The binder covers a patch of archease, a protein from the TACK group of archaea, where a helical stretch lies beside a short piece of strand and some loops. The patch mixes aromatic and aliphatic side chains with charged and polar ones.

Target sequence: MKRFEFLEHTSDAYVAAYGRTLEEAFENAALAMFEVMTDTSKVEPRERFEVSATGFDLYSLLYNWLEELLIIYYVNNVLLSRFKVREIAREGEEYHIAGEAYGEPFDPSRHEQRVEVKAVTYSLMEIKEKDGEYEVRVVFDI

Starting binder, a 65-residue minibinder: QPISRDHAEKLASIVRQFARRNGIDPDDVPLGTFPPEMGFSERLAEAIDRLIVEHREEILALARQ

The target's helical stretch presents Y63, E67, E68, L70, I71, Y73, Y74, V75 and N76. Its K118 and A119 lie on the strand, and N77, F106, P108 and E116 lie in loops. All structures and binding outcomes here are computer predictions, and none has been measured. Each round makes one or more replacements in the baseline, the best design so far, and compares the result with it.

Problem: What does K10Q+G39R do, changing the binder's first helix and the loop after its second helix together?

Solution: Predicted affinity falls, so the starting design remains the baseline. Binder K10 hydrogen-bonds to target Y73 and N77. Q10 keeps the bond to Y73 and rests against Y74, while binder H7 picks up a backbone hydrogen bond to N77. In the loop, G39 only grazes target K118 and A119, whereas R39 forms salt bridges with target D12 and D141 and a hydrogen bond to the backbone of I142.

The new contacts look attractive, yet bring no net gain. The loop may need glycine's conformational freedom, but this round cannot separate the two replacements.

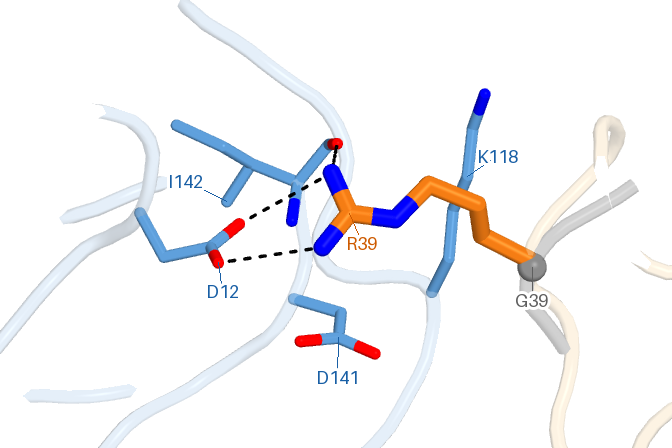
G39R with target D12, K118, D141 and I142, showing the old side chain in gray, the new one in orange and the target's residues in blue. These views use one predicted model apiece and draw its polar contacts as dashes; a bond that most other predictions lack is treated as absent in the text.

Problem: How does the design respond to D6V, near the start of the binder's first helix?

Solution: Predicted affinity rises, and D6V enters the baseline. The aspartate lies against target P108, and valine touches both P108 and F106. Proline and phenylalanine rings offer little to a carboxylate, which is costly to remove from water. A small hydrophobic side chain probably suits this spot because it covers both rings without that cost.

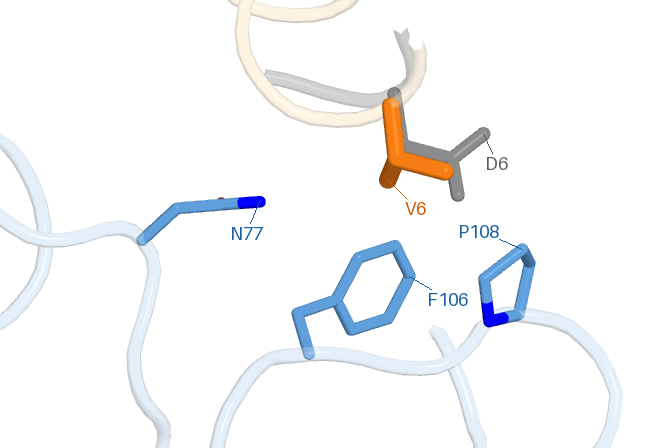
D6V with target N77, F106 and P108.

Problem: What happens with L44V, which shortens a side chain in the binder's third helix?

Solution: Predicted affinity rises again, and V44 is carried forward. Leucine contacts target L70, I71 and Y74, while valine keeps L70 and Y74 and gives up I71. Nearby, binder S41 now settles against target A119. One reading is that the smaller side chain lets the neighboring loop sit more snugly on the target's strand, which would be worth more than the lost contact.

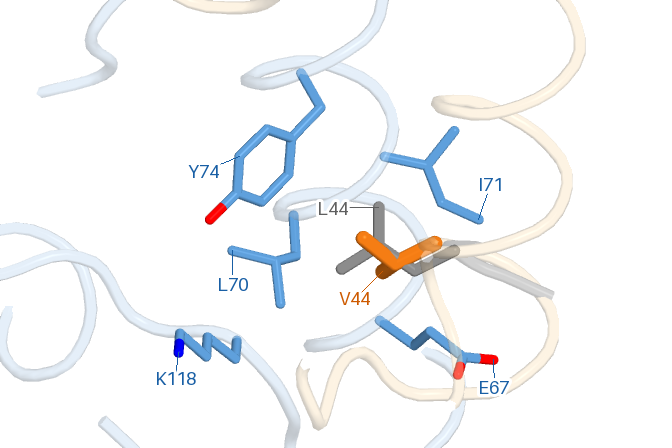
L44V with target E67, L70, I71, Y74 and K118.

Problem: What comes of F40L+I48L, which puts leucine in both the binder's loop and its third helix?

Solution: Predicted affinity falls sharply, and the pair is dropped. Binder F40 lies against target Y74 and K118, but L40 reaches only K118. Position 48 touches Y74 with either side chain. The binder also loses the backbone hydrogen bond from M38 to target K118 and the contact between S41 and target A119. Those losses cluster around position 40, suggesting that its ring supports the loop, though I48L may share the blame.

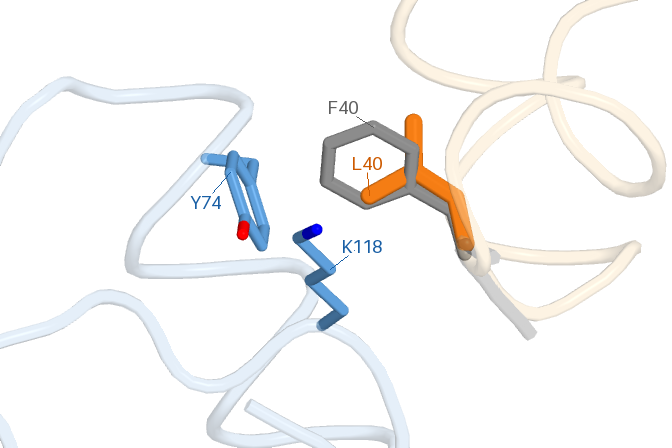
F40L with target Y74 and K118.

Problem: How does I48V fare on its own, in the binder's third helix?

Solution: Predicted affinity falls, so I48 stays. Both isoleucine and valine contact target Y74, and the contact pattern does not explain the difference. Valine is one carbon smaller, so it may cover the ring less fully or leave a gap within the binder. The benefit of valine at position 44 does not extend to this position.

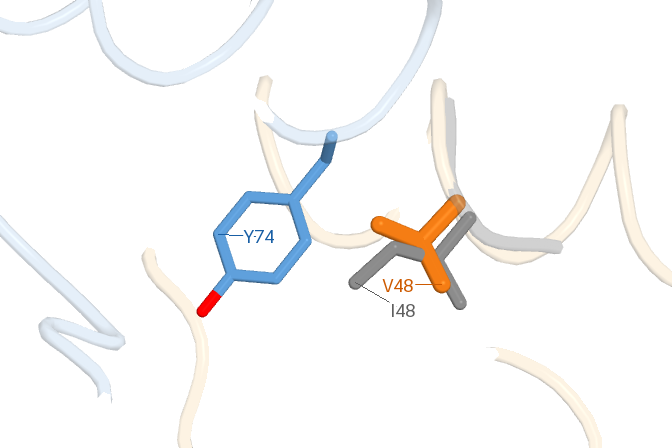
I48V with target Y74.

Problem: What is the effect of S41G, in the loop leading into the binder's third helix?

Solution: Predicted affinity drops steeply, and the baseline keeps its serine. Binder S41 hydrogen-bonds to target E67, makes a backbone-to-backbone hydrogen bond with K118 and nestles against A119, linking the target's helix to its strand. With glycine, the complex has no reliably predicted arrangement, so there are no new contacts to read. Removing the hydroxyl and loosening the backbone plausibly undoes a central anchor.

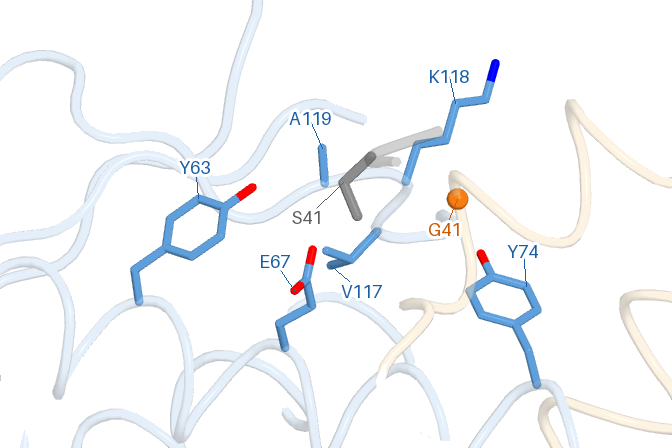
S41G laid onto the earlier design's pose, with target Y63, E67, Y74, V117, K118 and A119.

Problem: Where does E42D+R43A, at the start of the binder's third helix, take the design?

Solution: The pair causes a large fall in predicted affinity and is set aside. Binder position 42 has no persistent contact with the target as either glutamate or aspartate. R43, however, lies along target E67 and I71 and forms salt bridges with E67 and E68, while alanine retains only a touch on E67.

Losing a positive charge beside these acidic residues is the likeliest cause. E42D could also contribute, since aspartate is generally less favorable within a helix.

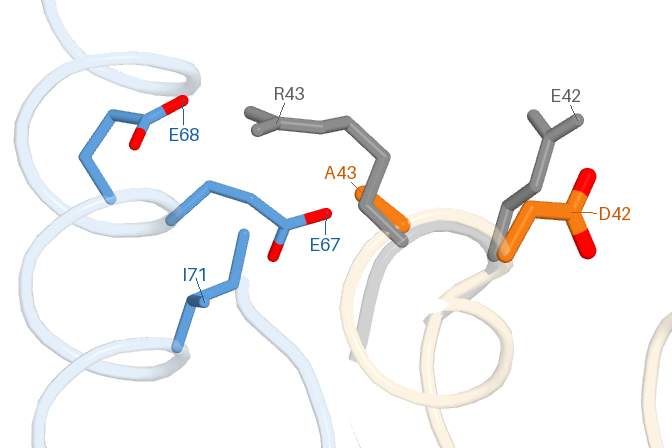
R43A and E42D with target E67, E68 and I71.

Problem: Does F18Y, which adds a hydroxyl to a ring in the binder's first helix, make a difference?

Solution: Predicted affinity holds about level, and the baseline is unchanged. Neither ring makes lasting contact with the target, so the hydroxyl appears to have no partner there.

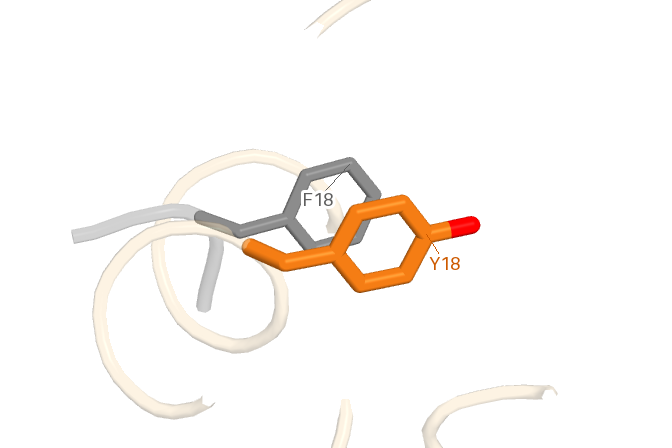
F18Y, with no target residue close enough to be drawn.

Problem: What does K10R+G39A do in the binder's first helix and loop?

Solution: Predicted affinity falls, and neither replacement is kept. In the current baseline, binder K10 hydrogen-bonds to target Y73, lies against Y73 and Y74, and forms a salt bridge with E116. R10 preserves the interactions with Y73 and E116, trades Y74 for F106 and adds a hydrogen bond to N77. A39 presses on target K118, which glycine only brushes, and binder M38 loses its backbone hydrogen bond to that residue.

Even a methyl group may be enough to disturb this loop. As in the first round, though, position 10 changes too, so the cause is uncertain.

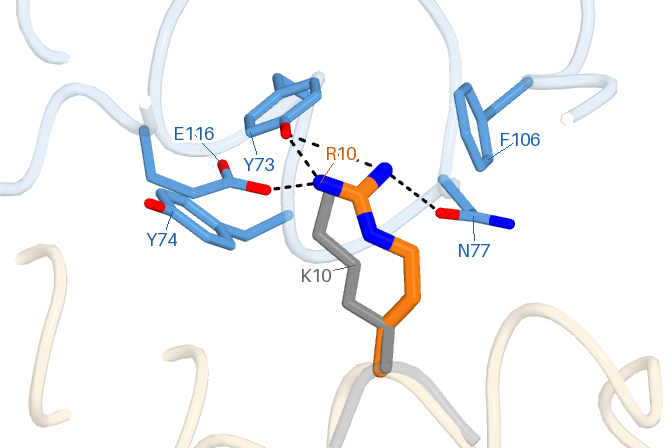
K10R with target Y73, Y74, N77, F106 and E116.

Problem: What happens when binder position 10 changes alone, through K10S?

Solution: Predicted affinity stays about the same, and K10 remains in the baseline. Serine gives up the lysine's contacts with target Y73, Y74 and E116 and merely skims N77 and F106. Those contacts seem to be worth little overall, perhaps because ordering a lysine and stripping away its water offsets the gain. This tolerance makes G39 the stronger suspect in the two earlier pairs, without proving the case.

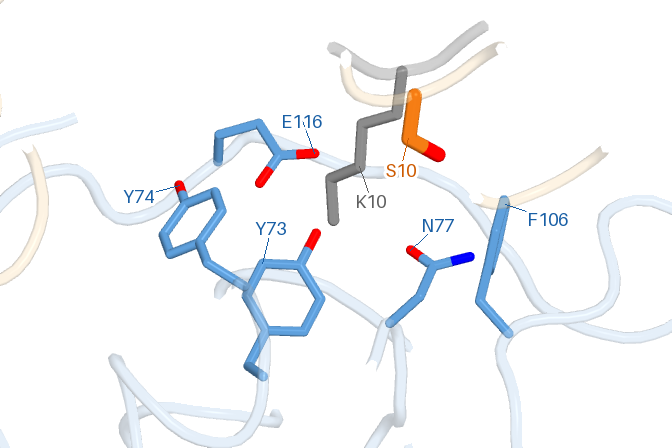
K10S with target Y73, Y74, N77, F106 and E116.

Problem: How does H7Q, exchanging one polar side chain for another in the binder's first helix, turn out?

Solution: Predicted affinity falls a long way, so H7 is retained. The histidine hydrogen-bonds to the backbone of target Y74 and sits against N76 and N77. Glutamine bonds to the backbone of V75 instead and keeps N77, but loses N76. A flat, rigid ring probably fits the end of the target's helix in a way that a flexible amide cannot copy, even with a hydrogen bond of its own.

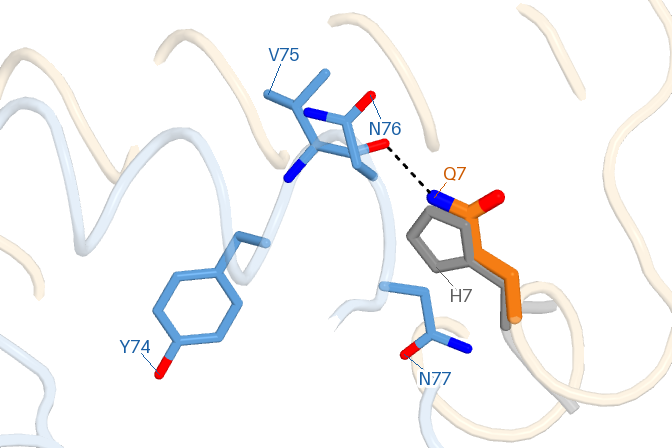
H7Q with target Y74, V75, N76 and N77.

Problem: What follows from F40M alone, in the binder's loop?

Solution: There is a large drop in predicted affinity, and F40 stays. Methionine still touches target Y74 and K118, as phenylalanine does. Next door, however, binder S41 loses its backbone hydrogen bond with K118 and its contact with A119. Both leucine and methionine at position 40 thus come with a loop less attached to the target's strand, which suggests that the aromatic ring holds its neighbors in place.

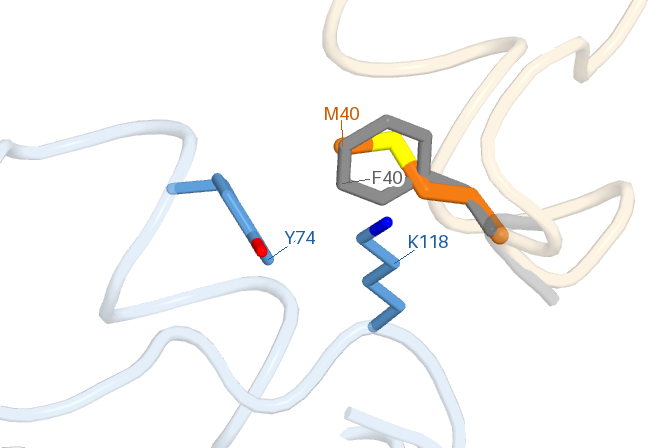
F40M with target Y74 and K118.

Problem: What does S4Y do, just ahead of the binder's first helix?

Solution: Predicted affinity falls, and the replacement is discarded. The serine lightly touches target N77, while tyrosine finds no stable contact. Binder K10 also loses its packing against target Y73 and its salt bridge with E116, although K10S suggests that this alone is not the explanation. Serine often caps the start of a helix, so replacing it may unsettle this end of the binder.

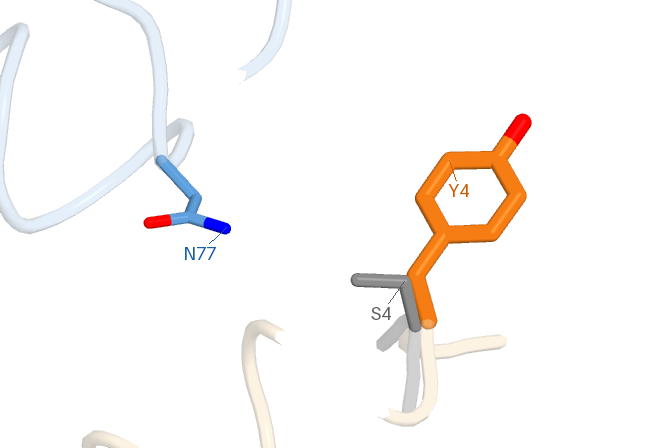
S4Y with target N77.

Problem: How does the design fare with I14F+D49A, in the binder's first and third helices?

Solution: Predicted affinity rises, and both replacements join the baseline. Binder I14 has no consistent contact with the target, whereas F14 reaches target Y74, which binder K10 no longer touches. Position 49 stays off the interface before and after. The new contact between aromatic rings is an appealing explanation, but alanine may also stabilize the third helix, and neither replacement is tested alone.

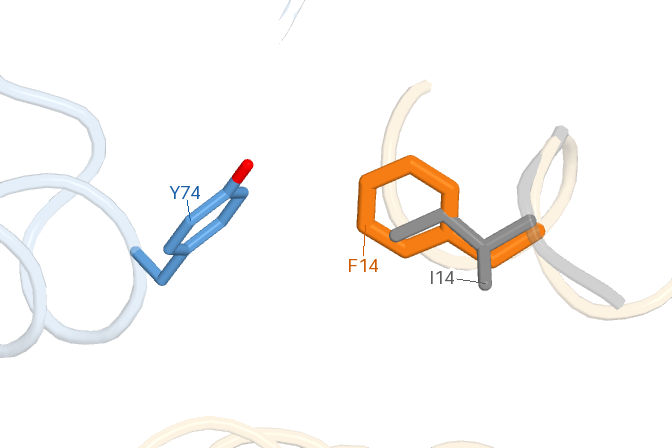
I14F with target Y74.

Problem: What does F18Y do now that the binder has a phenylalanine one helical turn away, at position 14?

Solution: Predicted affinity is again essentially unchanged, so F18 stays. Position 18 still makes no sustained contact with the target. Binder F14 gains a contact with target E116, but with no evident benefit.

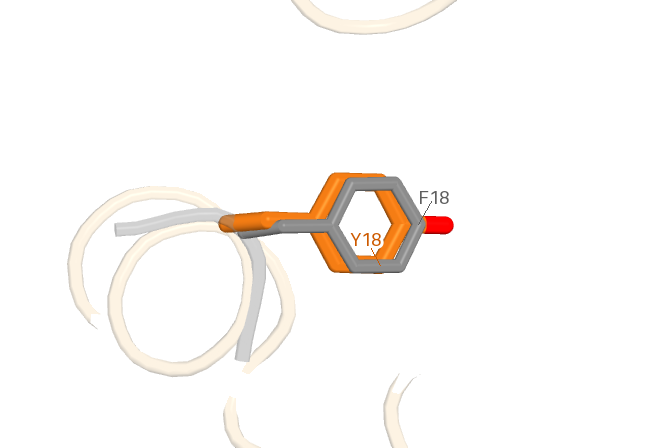
F18Y in the updated baseline, with no target residue near enough to be drawn.

Problem: What is the result of Q17E, which adds a negative charge to the binder's first helix?

Solution: Predicted affinity shows no clear change, and the baseline keeps Q17. Neither side chain engages the target steadily, which probably explains why the charge is tolerated.

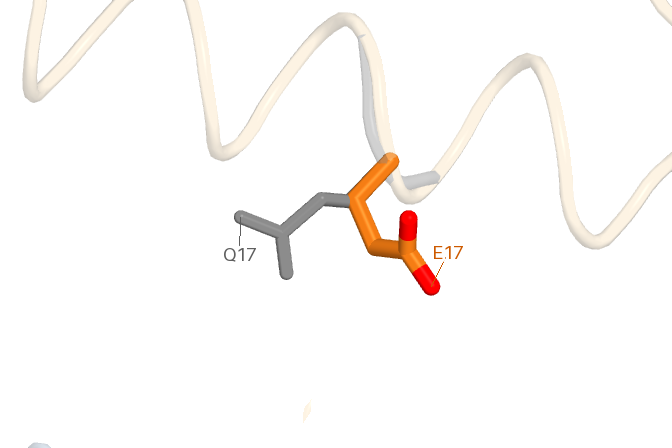
Q17E, with no target residue close enough to be drawn.

Problem: How does S41G behave in the binder's loop with F14 and A49 in place?

Solution: Predicted affinity falls steeply once more, and S41 is kept. Serine holds the same hydrogen bonds to target E67 and K118 and the same contact with A119, while the glycine variant again cannot be placed on the target with confidence. The gains elsewhere do not appear to make this anchor dispensable.

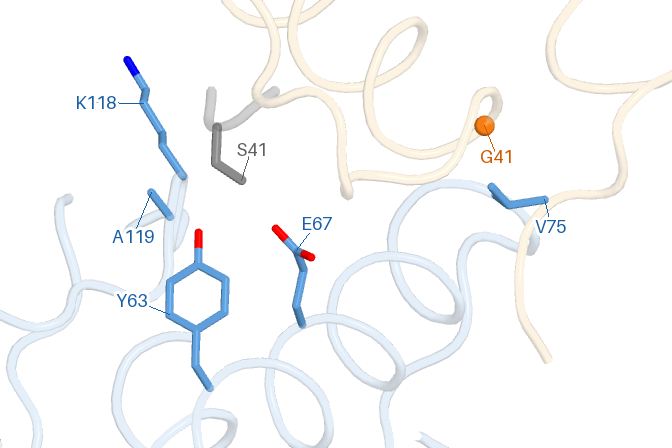
S41G laid onto the earlier design's pose, with target Y63, E67, V75, K118 and A119.

The best design overall carries D6V+I14F+L44V+D49A. Its predicted affinity is far higher than that of the starting binder, and its interface is modelled with confidence.

Final binder: QPISRVHAEKLASFVRQFARRNGIDPDDVPLGTFPPEMGFSERVAEAIARLIVEHREEILALARQ

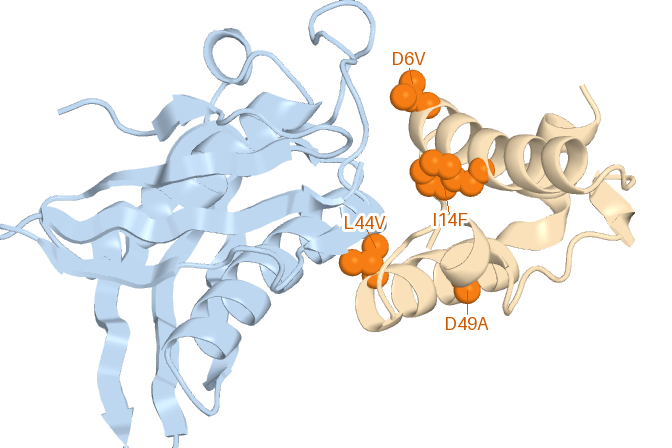
The whole final complex, with the target in pale blue, the binder in pale orange and the side chains that differ from the start as orange spheres.

On this target, the predictions favor a hydrophobic cluster around Y74. The binder supplies it with aromatic F40, compact V44, I48 in preference to valine, and F14, whose gain comes together with D49A. Binder L51 covers neighboring target V75, and a small nonpolar residue at binder position 6 suits target F106 and P108.

They also favor precisely placed polar groups: binder H7 at the end of the target's helix, S41 between target E67 and the K118 backbone, and probably the positive charge of R43 beside target E67 and E68. Binder positions 10, 17 and 18 tolerate the single replacements tried. Binder R21 sits close to the like charge of target K118, a possible weakness that remains untested.

The changes to avoid, by these predictions, are glycine at binder position 41, glutamine at 7, tyrosine at 4 and a nonaromatic side chain at 40. Replacing G39 or shortening R43 also looks risky, though both are seen only in pairs. Above all, the predictions favor keeping the binder's loop from M38 to S41 seated against the target's strand.